Q: How does a binder cover a greasy patch that has charges all around it? This mostly helical site, on a phage tail assembly protein from Enterobacteriaceae, sets phenylalanines and methionines among lysines and glutamates.

The target is: MEAFLDSMIIPLSRPYTIDGVEYSELTMYEPKLRDKILFSKDKGDIEEKSARMMARLLNVSEQALYDLPACDYSRIEEAFNELVKTPTERKPIFS

The starting nanobody is: EVQLVESGGGLVQPGRSLTLSCAASGFTGGFFFMGWYRQAPGKQRELVAAIIGIYTGYADSVKGRFTISRDNAKNSIYLQMNSLRPEDTALYYCAAHVTGNGGRIYWGQGTQVTVSS

Here is the predicted structure of the unmutated complex.
């Protein structure tokens, strides 16, 4: 049903170490107005400001994202695209 | 192959408006982010406007004058450029990141905007 979600769990293709702790999944939190404001004020190139937003929503450093395999970052992008929808329109995209 | 085709550039007088369009084709996923860049002769390409999901951002030099928008039904993004100034003269490029494409960014060929009295 719904719990859709203040957040979405993103399974990773393989374990990943962040700050000495191993993760097989990450949690992305629902974007808020603050995130819109921060994105609009960010003067970086689109890839950089996108990564900063993703890192903030995942509560990880940008550096942790730079080390992810592209296939796992692609999962992060898909989760973001779901979380910007209204809760009733969101689909479970990871099994 | 993903293709981006810009249109709508031209020669206009200062203070006038133009709308740029970017039509996307050759993909099956959704867009993660899209943006407009511009490059004036002898300068580096710079980000003008970006859209990610429903969120937008603008370069300081264009805030309040330019608006990026998206039409998912037409697979297109737009840049509405109002109150044009000579310093807006540049080749304008559309850029897009399609989800599931390994992080690759696709670029259009560019459309020239010239603002001159």
């Amino acid at each position: 049903m719904e719990a859709f979600l203040d957040s979405m769990i993103i399974p990773l293709s393989r374990p990943y170490t962040i700050d000495g702790v191993e993760y097989s999944e990450l949690t992305m939190y629902e974007p808020k107005l603050r995130d819109k404001i921060l994105f609009s004020k960010d003067k970086g190139d689109i890839e950089e400001k996108s990564a900063r937003m993703m890192a903030r929503l995942l509560n990880v450093s940008e550096q942790a994202l730079y080390d992810l395999p592209a296939c796992d970052y692609s999962r992060i992008e898909e989760a973001f695209n779901e979380l910007v929808k209204t809760p009733t329109e969101r689909k479970p995209i990871f099994s | 192959e993903v293709q981006l085709v810009e249109s709508g550039g031209g020669l206009v007088q200062p203070g006038r408006s133009l709308t740029l369009s970017c039509a996307a084709s050759g993909f099956t996923g959704g867009f993660f982010f899209m943006g407009w860049y511009r490059q004036a002769p002898g300068k580096q390409r710079e980000l003008v406007a970006a859209i990610i999901g429903i969120y937008t951002g603008y370069a300081d030099s264009v805030k309040g004058r330019f608006t990026i928008s998206r039409d998912n039904a037409k697979n297109s993004i737009y840049l509405q450029m109002n109150s044009l100034r000579p310093e807006d003269t540049a080749l304008y490029y559309c850029a897009a990141h399609v989800t599931g494409n390994g992080g690759r960014i696709y670029w259009g060929q560019g459309t020239q905007v010239t603002v001159s009295s």

A: It has to bury nonpolar surface while leaving charged groups a partner or access to water. All structures and outcomes here are computed predictions, not assay measurements. Numbering runs sequentially along each chain, without an antibody scheme.

Q: With the start as the baseline, what does I52W/H97Y do? Binder I52, in CDR2, rests against target F39, S50, M53 and F80, while H97, in CDR3, hydrogen-bonds to target E77.

A: The modelled interface deteriorates, and no reliable pose emerges. Tryptophan may crowd the patch, or tyrosine may disrupt the hydrogen bond; the two cannot be separated.

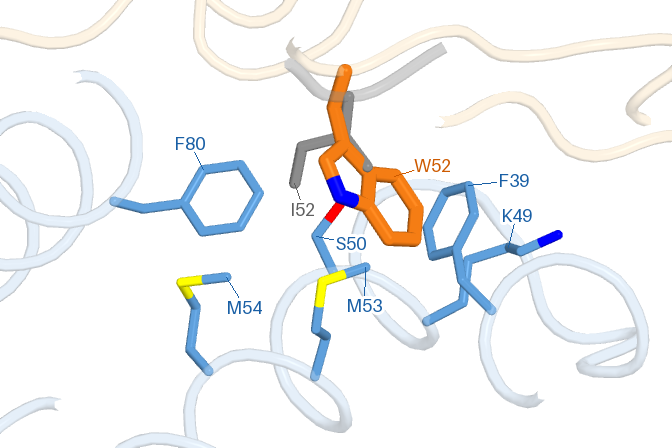
I52W laid onto the earlier pose, with the old side chain gray, the new one orange, and target residues including F39, M53 and F80 blue. Throughout, dashed lines are the polar contacts of just the one model drawn; a bond that most other predictions lack is treated as absent in the text.

Q: Binder F32, in CDR1, nestles among target S50, M54, E77 and F80. What about F32N?

A: The predicted effect is negative. The variant cannot be placed with confidence, perhaps because a small polar amide replaces the ring's nonpolar surface poorly.

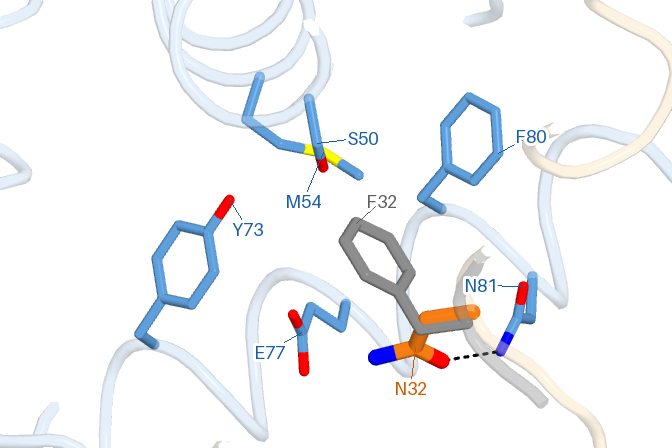
F32N beside target S50, M54, E77 and F80.

Q: And A50L, where the binder's CDR2 alanine meets target F39 and I46?

A: It is inferior by the score, with no trustworthy pose. Leucine suits those neighbors chemically, so room may be the limitation.

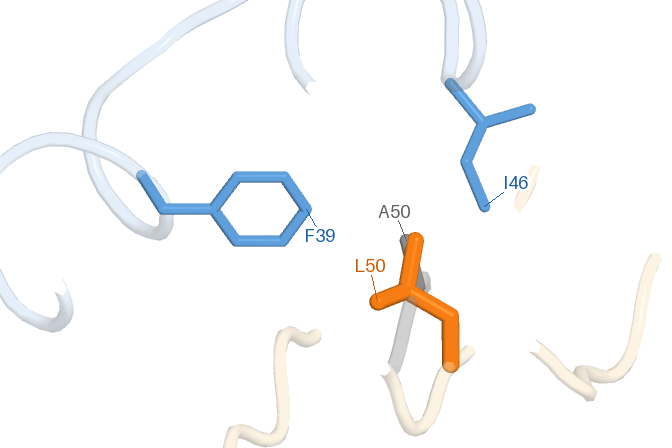
A50L with target F39 and I46.

Q: How does A50D fare, replacing that same alanine?

A: It is about level with the baseline, so alanine stays. Aspartate touches target I46 and forms a salt bridge with K49, but binder framework residues Y37 and L47 lose target D45 and I46, respectively. The gains and losses plausibly cancel.

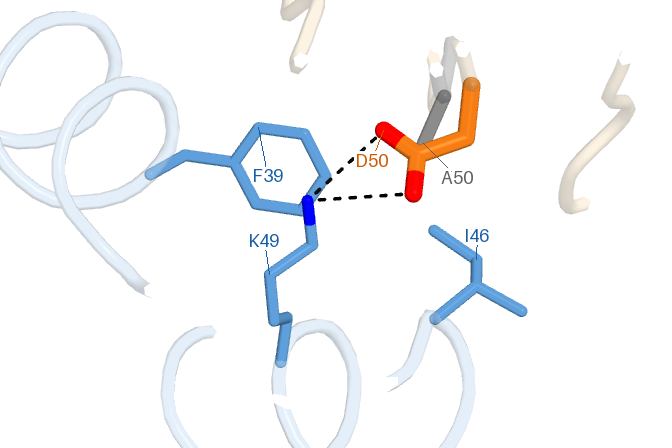
A50D with target F39, I46 and K49.

Q: Binder F33, in CDR1, lies against target I46 and E47. What happens with F33W?

A: The modelled interface improves, and this becomes the baseline. Tryptophan keeps both contacts and adds a hydrogen bond to E47, although binder K63 now approaches the like-charged target K43. The broader ring may cover this surface more fully.

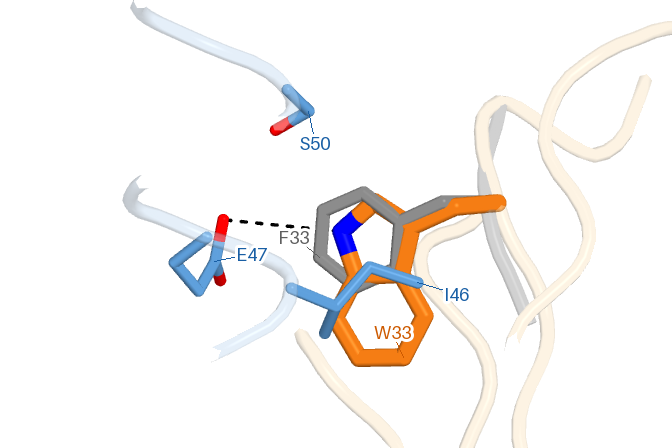
F33W with target I46, E47 and S50.

Q: What about T56P/G57S? Both CDR2 residues graze target F39 and S40, and the glycine also skims target K49.

A: The pair is computed to be favorable and is carried forward. Serine sits against target F39 and hydrogen-bonds to K49, while proline stays peripheral. Binder Y37 and L47 lose contact with target D45. Serine's contacts or a stiffer loop could explain the gain, but neither swap is assessed alone.

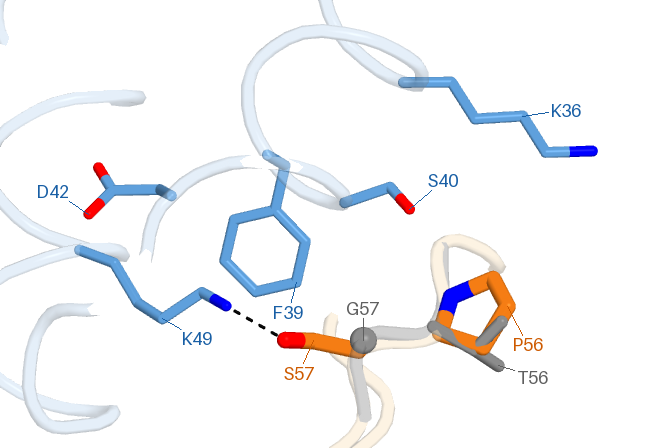
T56P/G57S near target K36, F39, S40 and K49.

Q: In CDR2, G53 brushes target F80 and V84, and Y55 leans on target P31, K36 and F80. How does G53L/Y55F compare?

A: It is far inferior by the score. Leucine reaches target N81 and V84; phenylalanine contacts target P31, D35, K36, F39 and M53 but leaves F80. Losing glycine's flexibility or tyrosine's hydroxyl might matter, though the contacts do not explain so large a drop.

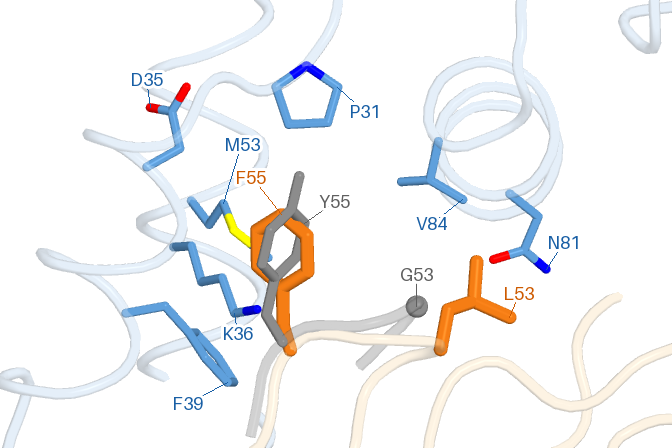
G53L/Y55F with target P31, K36, F39, N81 and V84.

Q: Binder W33 covers target I46 and E47, hydrogen-bonding to the latter. What does W33Y do?

A: The predicted effect is negative, so tryptophan remains. Tyrosine makes the same contacts, hydrogen bond included. Since phenylalanine also trails tryptophan, ring size probably matters more than that bond.

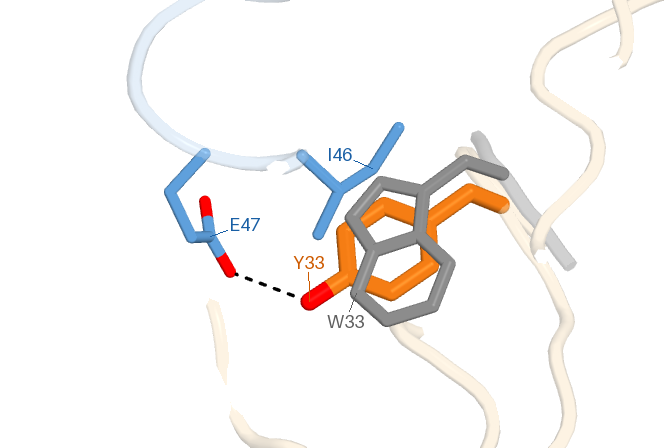
W33Y beside target I46 and E47.

Q: And F32W, at the binder ring surrounded by target S50, M54, E77 and F80?

A: The modelled interface deteriorates sharply. Tryptophan keeps those neighbors, but binder I52 shifts from target S50 to I46, binder S57 leaves target F39, and binder H97 loses its hydrogen bond to target E77. The extra bulk seems to displace nearby contacts.

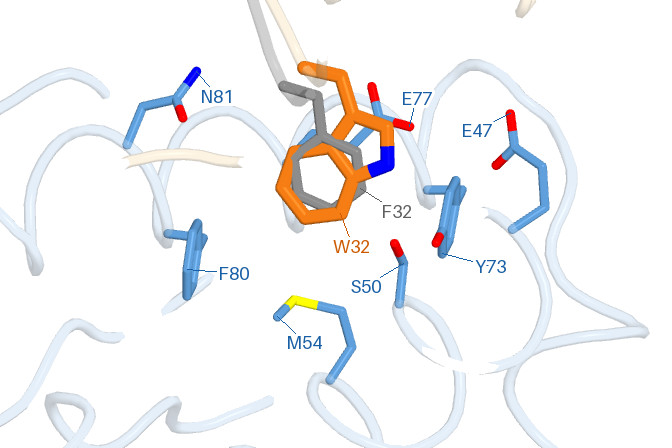
F32W among target S50, M54, E77 and F80.

Q: What does F32V do in the same spot?

A: It is computed to be unfavorable. Valine reaches only target E77, and despite some gains elsewhere, binder W33 loses target E47 and binder Y55 loses target F80. Valine is probably too short to fill the space.

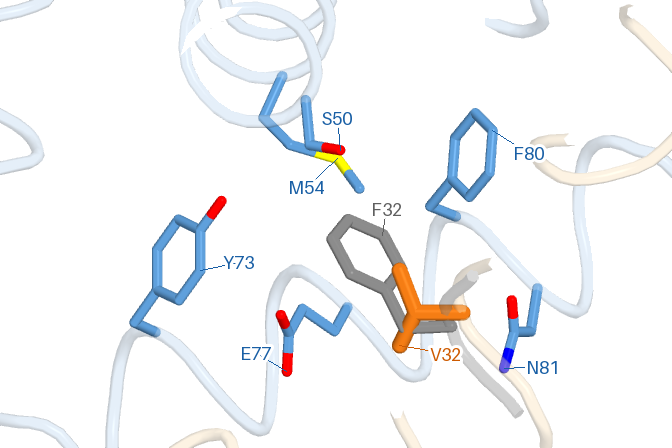
F32V with target M54, E77 and F80.

Q: How about F32I/G53N, replacing that phenylalanine along with the binder glycine near target F80 and V84?

A: The predicted effect is strongly negative. Isoleucine contacts only target E77, while asparagine hydrogen-bonds to target N81 and touches V84. Binder W33 and H97 both lose contacts with target E47. An underfilled site would echo valine, though the glycine swap may contribute.

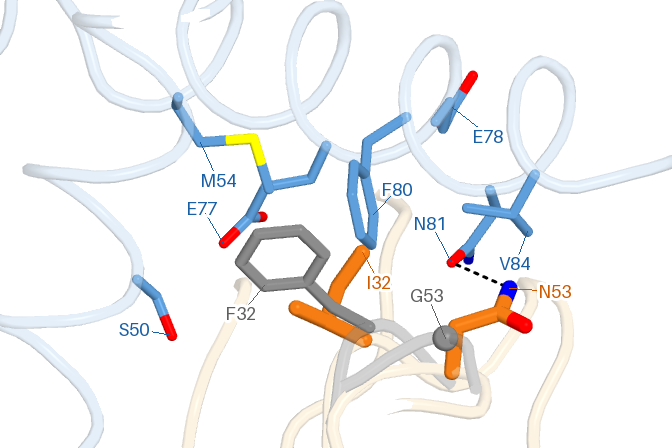
F32I/G53N with target M54, E77, F80, N81 and V84.

Q: Binder I105, in CDR3, rests on target E47. What follows from I105T?

A: This variant is superior by the score and becomes the baseline. Threonine hydrogen-bonds to E47, while binder W33 and H97 give up their bonds to it, and binder Y37 regains its bond to target D45. A hydroxyl likely suits the carboxylate better than a hydrocarbon does.

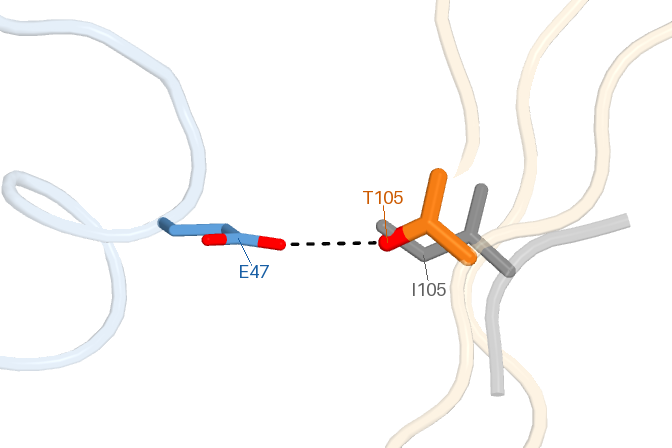
I105T beside target E47.

Q: Binder P56 only skirts target F39 and S40. What about P56F?

A: The modelled interface deteriorates. Phenylalanine makes the same glancing contacts, so these offer no explanation. Proline may help by shaping the loop.

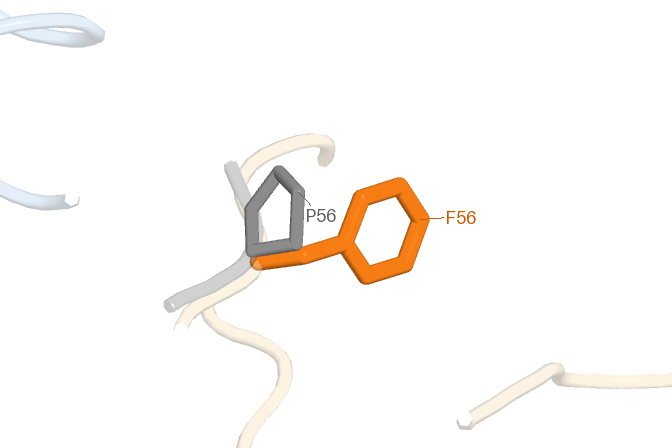
P56F, with no target residue near enough to be drawn.

Q: Binder Y55 now touches target P31, K36, M53 and F80, while binder S57 meets target F39 and S40 and hydrogen-bonds to K49. How does Y55L/S57I fare?

A: It is computed to be highly unfavorable. Leucine contacts target K36, F39 and M53, missing P31 and F80. Isoleucine lies against target F39, I46 and K49 without the hydrogen bond. Losing the ring, the serine hydroxyl or both could be responsible.

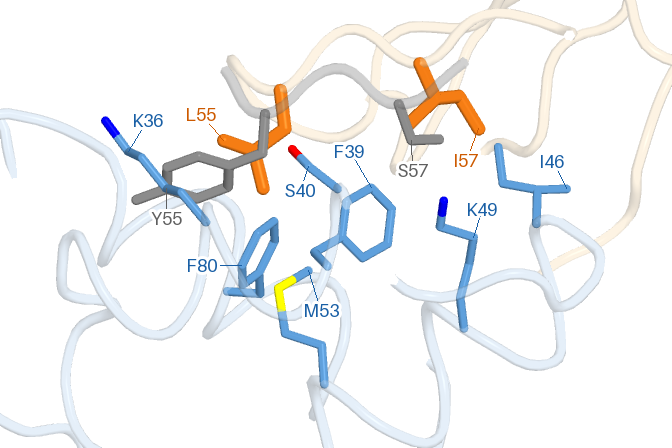
Y55L/S57I with target K36, F39, I46, K49 and M53.

Q: And Y55D/T99R, changing that tyrosine and a CDR3 threonine that sits against target E77?

A: The variant is far inferior by the score. Aspartate forms a salt bridge with target K36, and arginine forms one with target E78 while touching N81. However, the tyrosine's other contacts vanish, as does binder F31's backbone hydrogen bond to N81. The new charge pairs apparently cannot repay those losses.

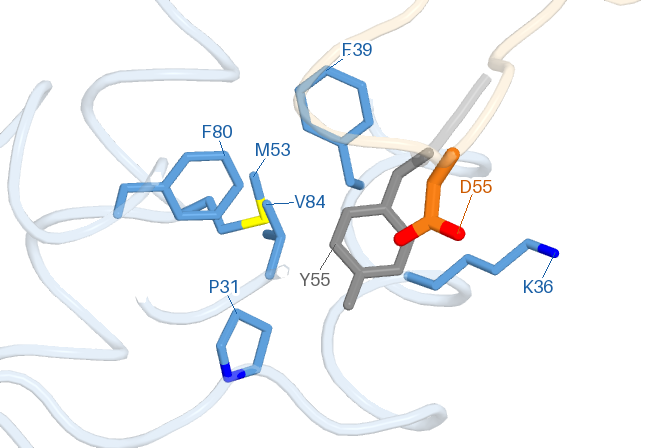
Y55D with target P31, K36, M53 and F80.

Q: Binder A50 now touches target I46, and the backbone of G100, in CDR3, hydrogen-bonds to target S74. What does A50R/G100R do?

A: The modelled interface deteriorates greatly, leaving no dependable pose. Arginine at binder position 50 could be cramped and repelled by target K49, or replacing the glycine could distort CDR3.

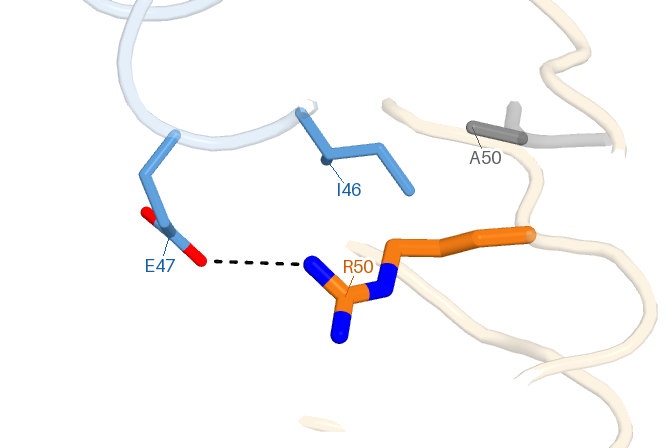
A50R near target I46 and E47.

Q: Which design comes out best overall?

A: The one carrying F33W/T56P/G57S/I105T. It is far superior to the start by the score, with moderate confidence in its predicted interface.

Its sequence is: EVQLVESGGGLVQPGRSLTLSCAASGFTGGFFWMGWYRQAPGKQRELVAAIIGIYPSYADSVKGRFTISRDNAKNSIYLQMNSLRPEDTALYYCAAHVTGNGGRTYWGQGTQVTVSS

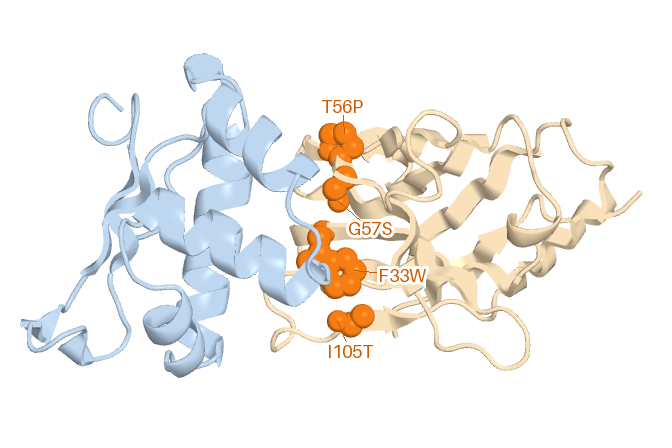
The whole final complex, target pale blue and binder pale orange, with side chains that differ from the start as orange spheres.

Q: So what does this target want from a binder?

A: The predictions favor closely fitted nonpolar packing: binder F32, I52 and Y55 around target F80 and the methionines, and a broad W33 ring over target I46 and E47. At binder position 32, phenylalanine beats both the smaller and the larger replacements tried.

Around that core, they favor small hydroxyl side chains facing charges, with binder T105 at target E47 and binder S57, accompanied by P56, at target K49. The best design also keeps binder Y37, D60 and H97 paired with target D45, K43 and E77, respectively.

They disfavor bulk at binder position 50, where alanine or aspartate serves, and phenylalanine at 56. Every variant replacing binder I52, G53, Y55 or G100 also falls behind, though always with a second swap present. Added contacts or salt bridges are not expected to help when they cost the aromatic packing.